User: What surface of the target does this 64-residue minibinder cover?
Target, vacuolar protein sorting-associated protein 28 from Basidiomycota: MDHPAALHRIQVGVPATVEHSSEAGPETAKWVAETTQWFITFADALKLGMRAKDQLHPHLQELVTSYARFKGSKDWEGRSKMVGWLITLNGMKASEQLTEEQVRQLSFDIEHAYGEFLRSLSSKEDHS
Starting binder: SALERERDRLRDQAVEEIMSQPGLSFTEALFQIVPAVATIARIPFPMIMRERAREARRHGLPPQ

A model of the two together, with the target as the first chain:
């Protein structure tokens, strides 16, 4: 039960998930890694031409689920846009594909959400 | 798939290695994790995505 070193080295504003738990850091790091992977995988799938509902929907669901675990995410514009895309995909048949215009908009919305995610990792008093 | 499982193992491994580095703050470690994981996510990706895109196009393509 040793945690004095961790308290001494805290000099950055970390989300509330790193409060007094000696395991908060590893859990948060794992969430960041998983969320990053889902963003990259999904964005690259679109870039390489993947359009089908049954290929995209499971990955978007995992991304949104992971993304929503961050407390501040409920106010992010990217979250509501990705939820909207889940609704769109839910209304599609398994073999149905997004249009070119939908893919372009979805790619933009994913990039925007990724930027919000990255900024949330560095949101502390030093907005310089 | 086996490629996806290997990607996930490498991701978890990279997180452990980065978090164990002496002298990194927690925020610094997170910002090393992001590019490391992004790189790992792309290692098997082109082969998997091209194969899946080809299969999806075969189901949605008109007769040749």
């Amino acid at each position: 039960m040793d945690h004095p070193a961790a308290l001494h080295r805290i000099q950055v504003g970390v989300p509330a998930t790193v409060e007094h738990s000696s395991e908060a850091g590893p859990e948060t790091a794992k969430w960041v890694a998983e969320t990053t992977q889902w963003f990259i995988t999904f964005a690259d799938a679109l870039k390489l031409g993947m359009r089908a509902k049954d290929q995209l929907h499971p990955h978007l669901q995992e991304l949104v689920t992971s993304y929503a675990r961050f407390k501040g995410s409920k106010d992010w514009e990217g979250r509501s846009k990705m939820v909207g895309w889940l609704i769109t995909l839910n209304g599609m048949k398994a073999s149905e594909q997004l249009t070119e215009e939908q893919v372009r908009q979805l790619s933009f919305d994913i990039e925007h959400a990724y930027g919000e995610f990255l900024r949330s990792l560095s949101s502390k008093e030093d907005h310089s | 798939s086996a490629l996806e499982r290997e990607r996930d193992r490498l991701r978890d491994q990279a997180v452990e290695e980065i978090m164990s580095q002496p002298g990194l703050s927690f925020t610094e470690a997170l910002f090393q994790i992001v590019p490391a994981v992004a790189t790992i996510a792309r290692i098997p990706f082109p082969m998997i995505m091209r194969e899946r895109a080809r299969e999806a196009r075969r189901h949605g393509l008109p007769p040749q």

Reply: It covers a mostly helical face, running from the target's Gly25 to Met50 and taking in Leu118, Leu121 and Ser122. Two binder helices lie against it. All structures and binding changes here are computed from modelled interfaces, not measured.

User: Would H59N be a step backward for this binder?

Reply: No, the prediction is more like standing still. Neither histidine nor asparagine at this second-helix position keeps hold of the target. The starting design remains the reference, the best so far.

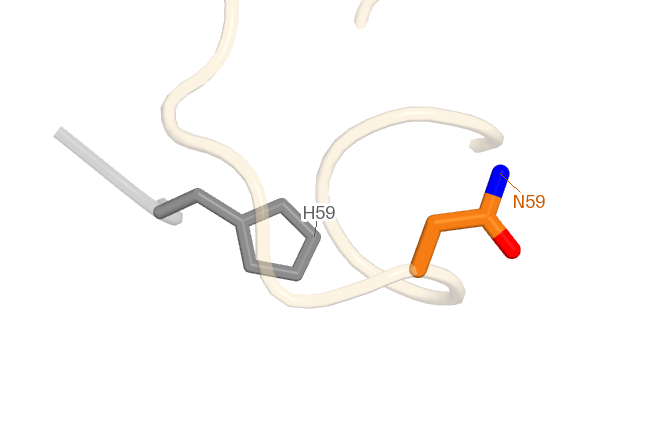
H59N, with no target residue near enough to draw; close-ups show old side chains in gray, new ones in orange and target residues in blue. The close-ups each come from a single predicted structure, whose polar contacts are dashed; only those that persist from model to model count as bonds in the text.

User: Is binding impaired by R7G+R11L?

Reply: Yes, severely, in the prediction. On the first helix, Arg7 rests against the target's Gln37, while Arg11 hydrogen-bonds to it and lies over Ala33 and Glu34. Neither new side chain can hydrogen-bond, and glycine tends to loosen helices. The candidate cannot be placed reliably, so its contacts are unknown.

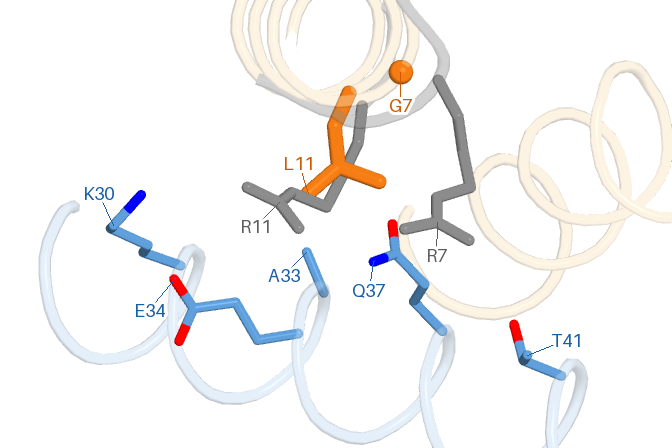
R7G+R11L overlaid on the earlier pose, near target Lys30, Ala33, Glu34 and Gln37.

User: Does E6L+A56V confer improved recognition of the target?

Reply: Yes, predicted recognition improves, and this candidate becomes the reference. Position 6 on the first helix and position 56 on the second make no lasting target contact before or after. The contacts leave the gain unexplained, and neither substitution can be credited alone.

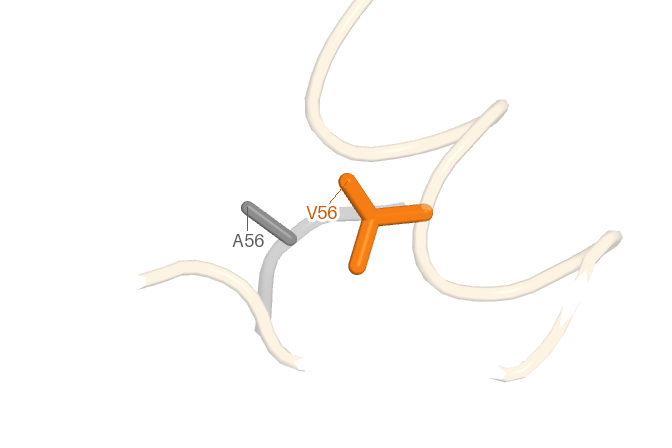
A56V, with no target residue close enough to show.

User: How does R7N+A38R stack up against the reference on binding?

Reply: Far behind it, as modelled. Asn7 hydrogen-bonds to the target's Gln37, where arginine only leaned, and Arg38 on the second helix meets the target's Ile40 as alanine did. A long, charged side chain may fit that nonpolar spot poorly, but the contacts show no clear cause.

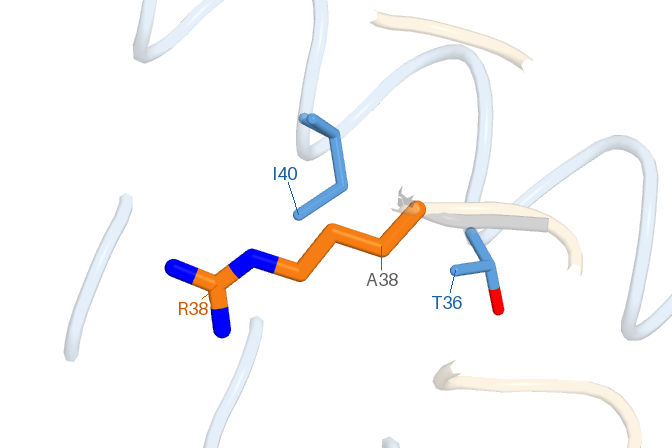
A38R beside target Thr36 and Ile40.

User: Assuming T27Y+F45W were built, would it beat the reference at binding?

Reply: Probably not; it is expected to fall short. Second-helix position 27 only grazes the target's Leu121 and Ser122 with either residue. Phe45 lies against target Thr41, Asp44, Ala45 and Leu48, whereas tryptophan finds no stable contact, perhaps being too bulky. The binder shifts, and its Met49 leaves the target's Met50.

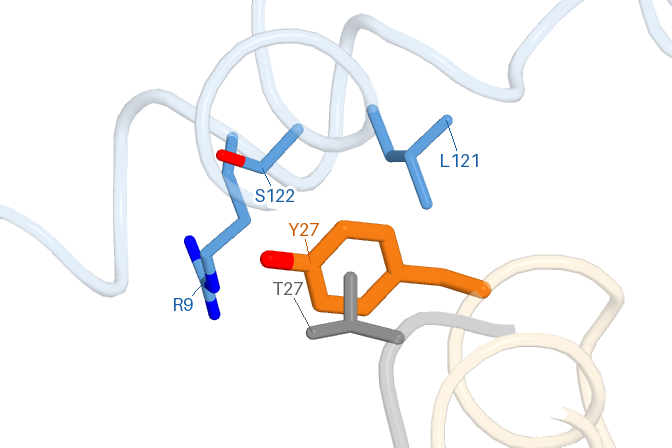
T27Y near target Arg9, Leu121 and Ser122.

User: Would D8H+R11Y set this binder back?

Reply: Yes, predicted binding worsens sharply. Asp8 and Arg11 both hydrogen-bond to the target's Gln37; His8 loses touch, and Tyr11 merely rests against it. The binder moves, separating its Arg7 from Gln37 and its Phe45 from target Ala45. Those hydrogen bonds may help position the first helix.

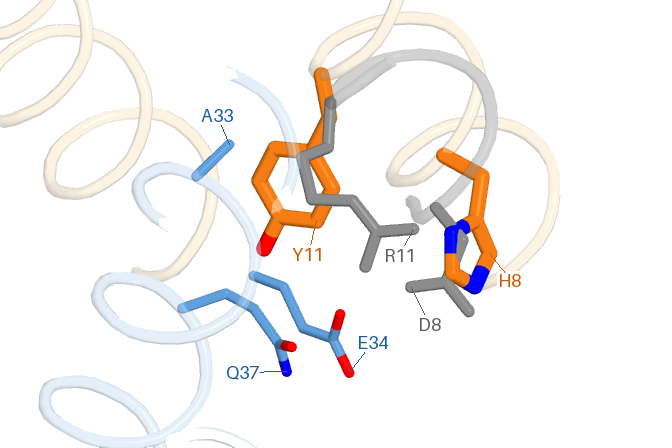
D8H+R11Y with target Ala33, Glu34 and Gln37.

User: Does I33T impair binding?

Reply: Yes, the computed loss is large. The binder's Ile33, on the second helix, sits against the target's Ala33. Threonine keeps that contact and adds target Val32, so lost contacts are not the explanation. Its hydroxyl may be costly to bury among nonpolar neighbours.

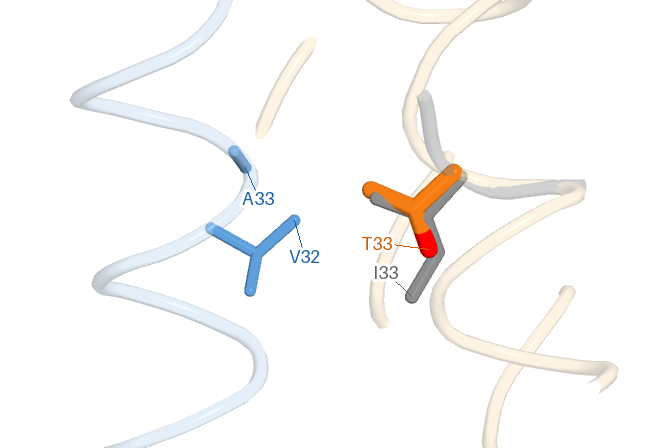
I33T beside target Val32 and Ala33.

User: Is the target recognized better with F26V+I33F?

Reply: No, predicted recognition is much worse. Phe26, early in the second helix, covers the target's Gly25 and Thr28, which the shorter valine fails to hold. Phe33 still meets target Ala33, but the binder settles differently. Lost coverage, a poorly fitting ring or both could be responsible.

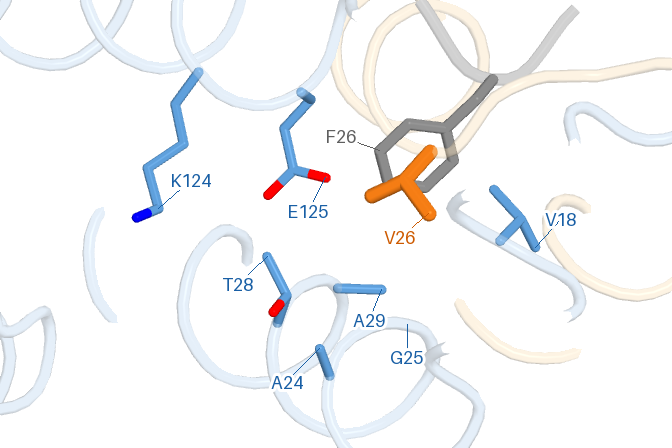
F26V among target residues including Gly25, Thr28 and Ala29.

User: Where does L30H+F31V stand against the reference?

Reply: Well behind on predicted binding. In the second helix, Leu30 touches the target's Ala29, Val32 and Leu121, and Phe31 touches Leu121 and Ser122. His30 keeps only Leu121, adding a hydrogen bond to its backbone, while Val31 disengages. The binder's Phe26 trades target Gly25 for Leu121. One hydrogen bond apparently cannot replace the lost nonpolar packing.

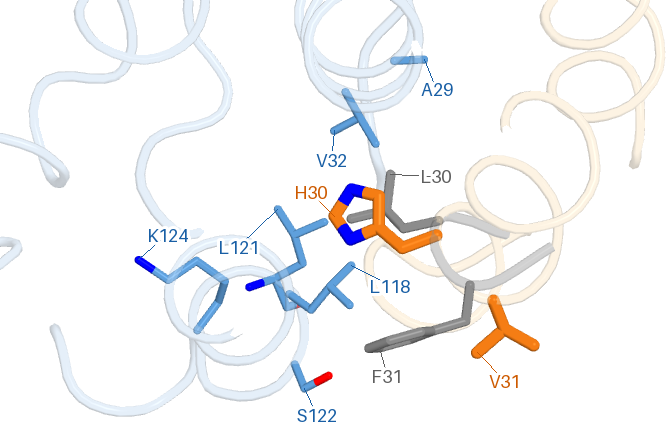
L30H+F31V near target Ala29, Val32, Leu121 and Ser122.

User: If I48M were made, would it outbind the reference?

Reply: Most likely yes, by the prediction, and it becomes the new reference. The binder's Ile48, on the second helix, has no consistent contact, but methionine reaches the target's Asp44, Ala45, Leu48 and Met50. Its flexible, unbranched chain probably suits this patch. As the pose adjusts, binder Arg52 gains a hydrogen bond to the backbone of target Leu48, though binder Phe45 and Met49 give up some packing.

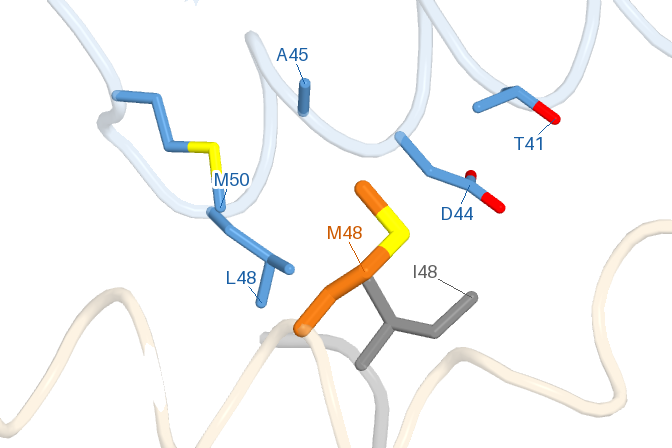
I48M against target Asp44, Ala45, Leu48 and Met50.

User: Would R52A be a step backward?

Reply: Yes, a long one in the model. Arg52, late in the second helix, hydrogen-bonds to the backbone of the target's Leu48 and Gly49 and lies along them and Met50. Alanine does none of this. The binder shifts and its Met48 leaves target Asp44 and Ala45, suggesting that arginine anchors this end.

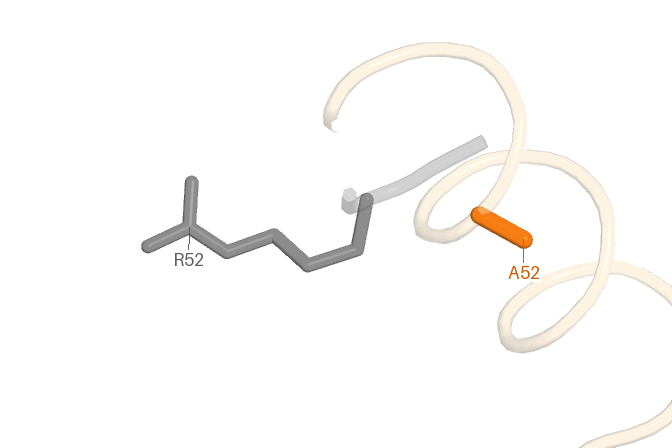
R52A, with no target residue within drawing range.

User: Is binding weakened by R11I?

Reply: Yes, greatly, according to the prediction. Isoleucine touches the target's Gln37 but loses arginine's hydrogen bond and its contacts with Ala33 and Glu34. In the altered pose, binder Asp8 also releases Gln37, and Met48 slips from target Asp44 and Ala45. Arginine's length and polar tip both seem useful, consistent with the leucine and tyrosine candidates.

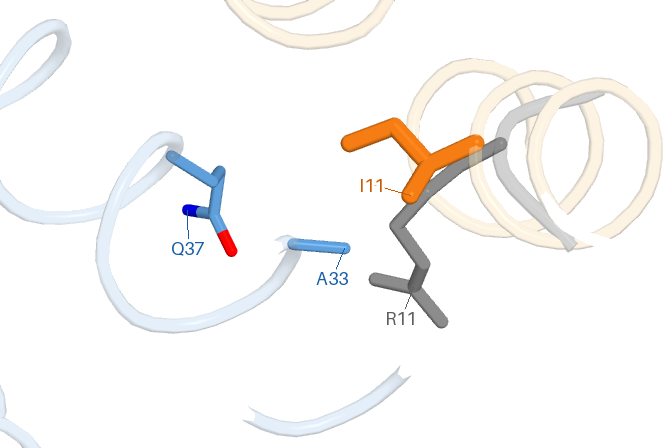
R11I beside target Ala33 and Gln37.

User: Does D12E+Q32E improve recognition?

Reply: No; predicted recognition is essentially unaffected, and the reference stays. Asp12 on the first helix forms a salt bridge with the target's Lys30 in the starting design, but no longer in the reference. Neither it nor second-helix Gln32 engages the target steadily, and nor do the glutamates. Binder Glu55 approaches the like-charged target Asp54 without evident cost.

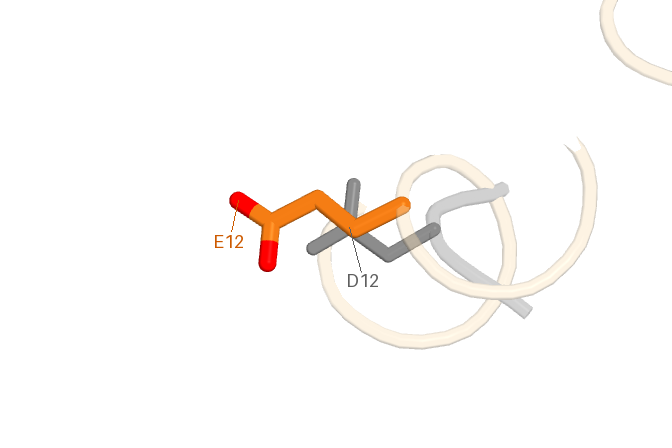
D12E, with no target residue near enough to appear.

User: How does D8L compare with the reference on binding?

Reply: It is predicted to trail badly. Leucine cannot reproduce Asp8's hydrogen bond to the target's Gln37 and makes no lasting contact. The binder shifts, pulling Arg7 off Gln37 and Met48 off target Asp44 and Ala45. As with histidine here, losing that bond seems to unsettle distant contacts.

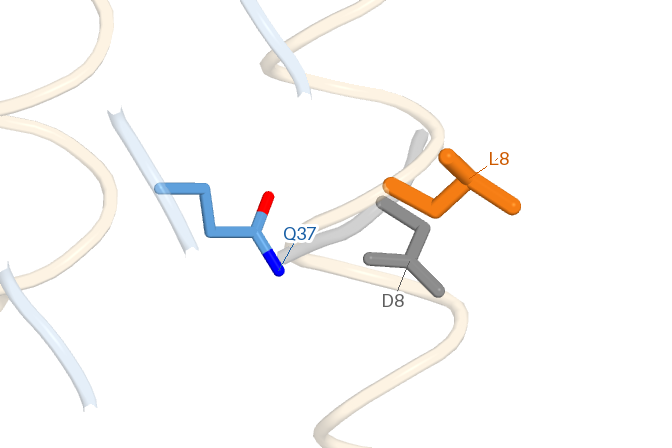
D8L next to target Gln37.

User: Supposing F26V+R52H were built, would it bind better than the reference?

Reply: Probably not; it is expected to fall far short. Val26 just brushes the target's Gly25, and His52 loses arginine's hold on the target backbone. The pose changes, with binder Ile33 gaining target Ala29 but Met48 losing much of its patch. Both ends of the second helix appear to loosen.

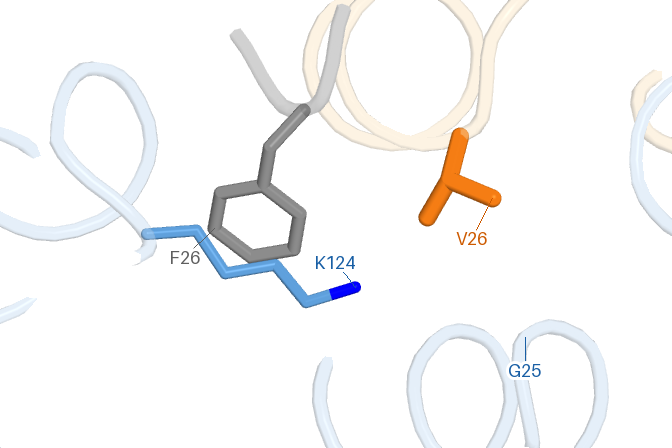
F26V near target Gly25 and Lys124.

User: Would T27G+R52Y move the binder backward?

Reply: Yes, modelled binding drops steeply. In the current reference, Thr27 hydrogen-bonds to the target's Glu125, which glycine cannot do, and Tyr52 keeps none of arginine's contacts. The binder shifts, taking Leu30 and Phe31 off target Leu121 and Met48 off target Asp44. Since removing Arg52 alone is costly, Thr27's share is uncertain.

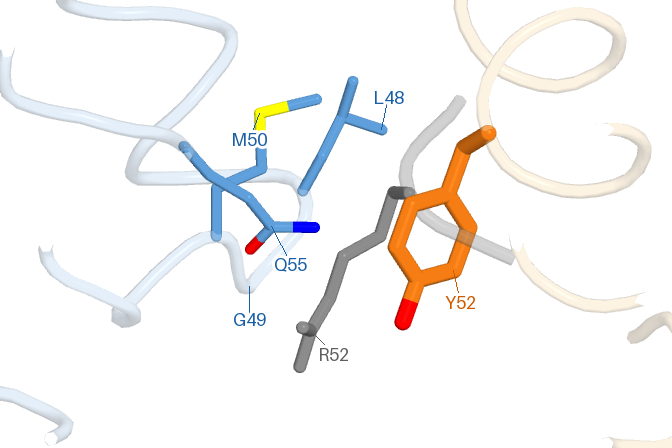
R52Y with target Leu48, Gly49, Met50 and Gln55.

User: Is binding impaired by V15N+F26W?

Reply: Yes, heavily, in the prediction. First-helix Val15 rests on the target's Ala29, and Phe26 on its Gly25 and Thr28. Asparagine adds polarity and tryptophan adds bulk, and either might disturb that fit. No dependable pose emerges to show which.

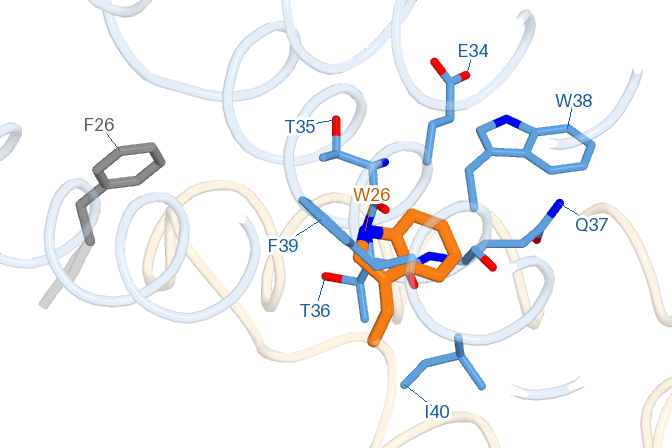
F26W overlaid on the earlier pose, with target residues Glu34 through Ile40.

User: Which design comes out best?

Reply: The one carrying E6L+A56V+I48M, which is predicted to bind better than the start, with a confidently modelled interface.
Final binder: SALERLRDRLRDQAVEEIMSQPGLSFTEALFQIVPAVATIARIPFPMMMRERAREVRRHGLPPQ

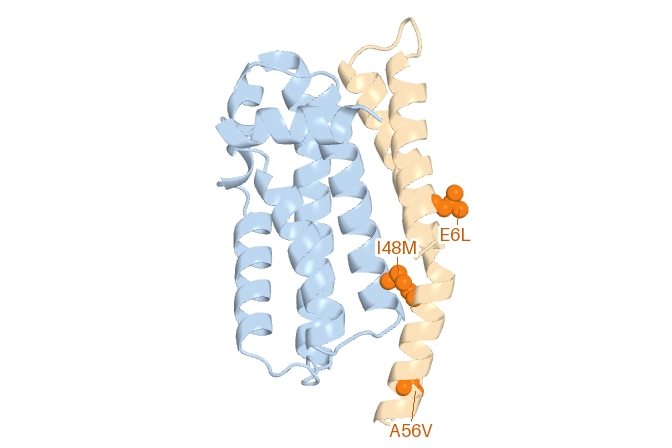
The final complex, with the target pale blue, the binder pale orange and the changed side chains as orange spheres.

User: What does this target want from a binder?

Reply: The predictions favor a nonpolar middle with polar anchors on either side. The binder's Asp8 and Arg11 hydrogen-bond to target Gln37, and its Arg52 to the backbone of target Leu48 and Gly49. Between them, the model prefers isoleucine at binder position 33, against target Ala33, and flexible methionine at 48, reaching target Ala45, Leu48 and Met50. Single substitutions support each of these choices.

The binder's Phe26, Leu30, Phe31 and Phe45 also look worth keeping for their nonpolar packing, though they change only in pairs of substitutions. Its Val34, Val37 and Ala41 add packing and Arg42 forms a salt bridge with target Asp44, all untested. Binder positions 12, 32 and 59 tolerate the polar replacements tried.

The predictions argue against trading the anchors for nonpolar or aromatic residues, putting a hydroxyl at binder position 33 and, less certainly, shrinking or enlarging the interface phenylalanines.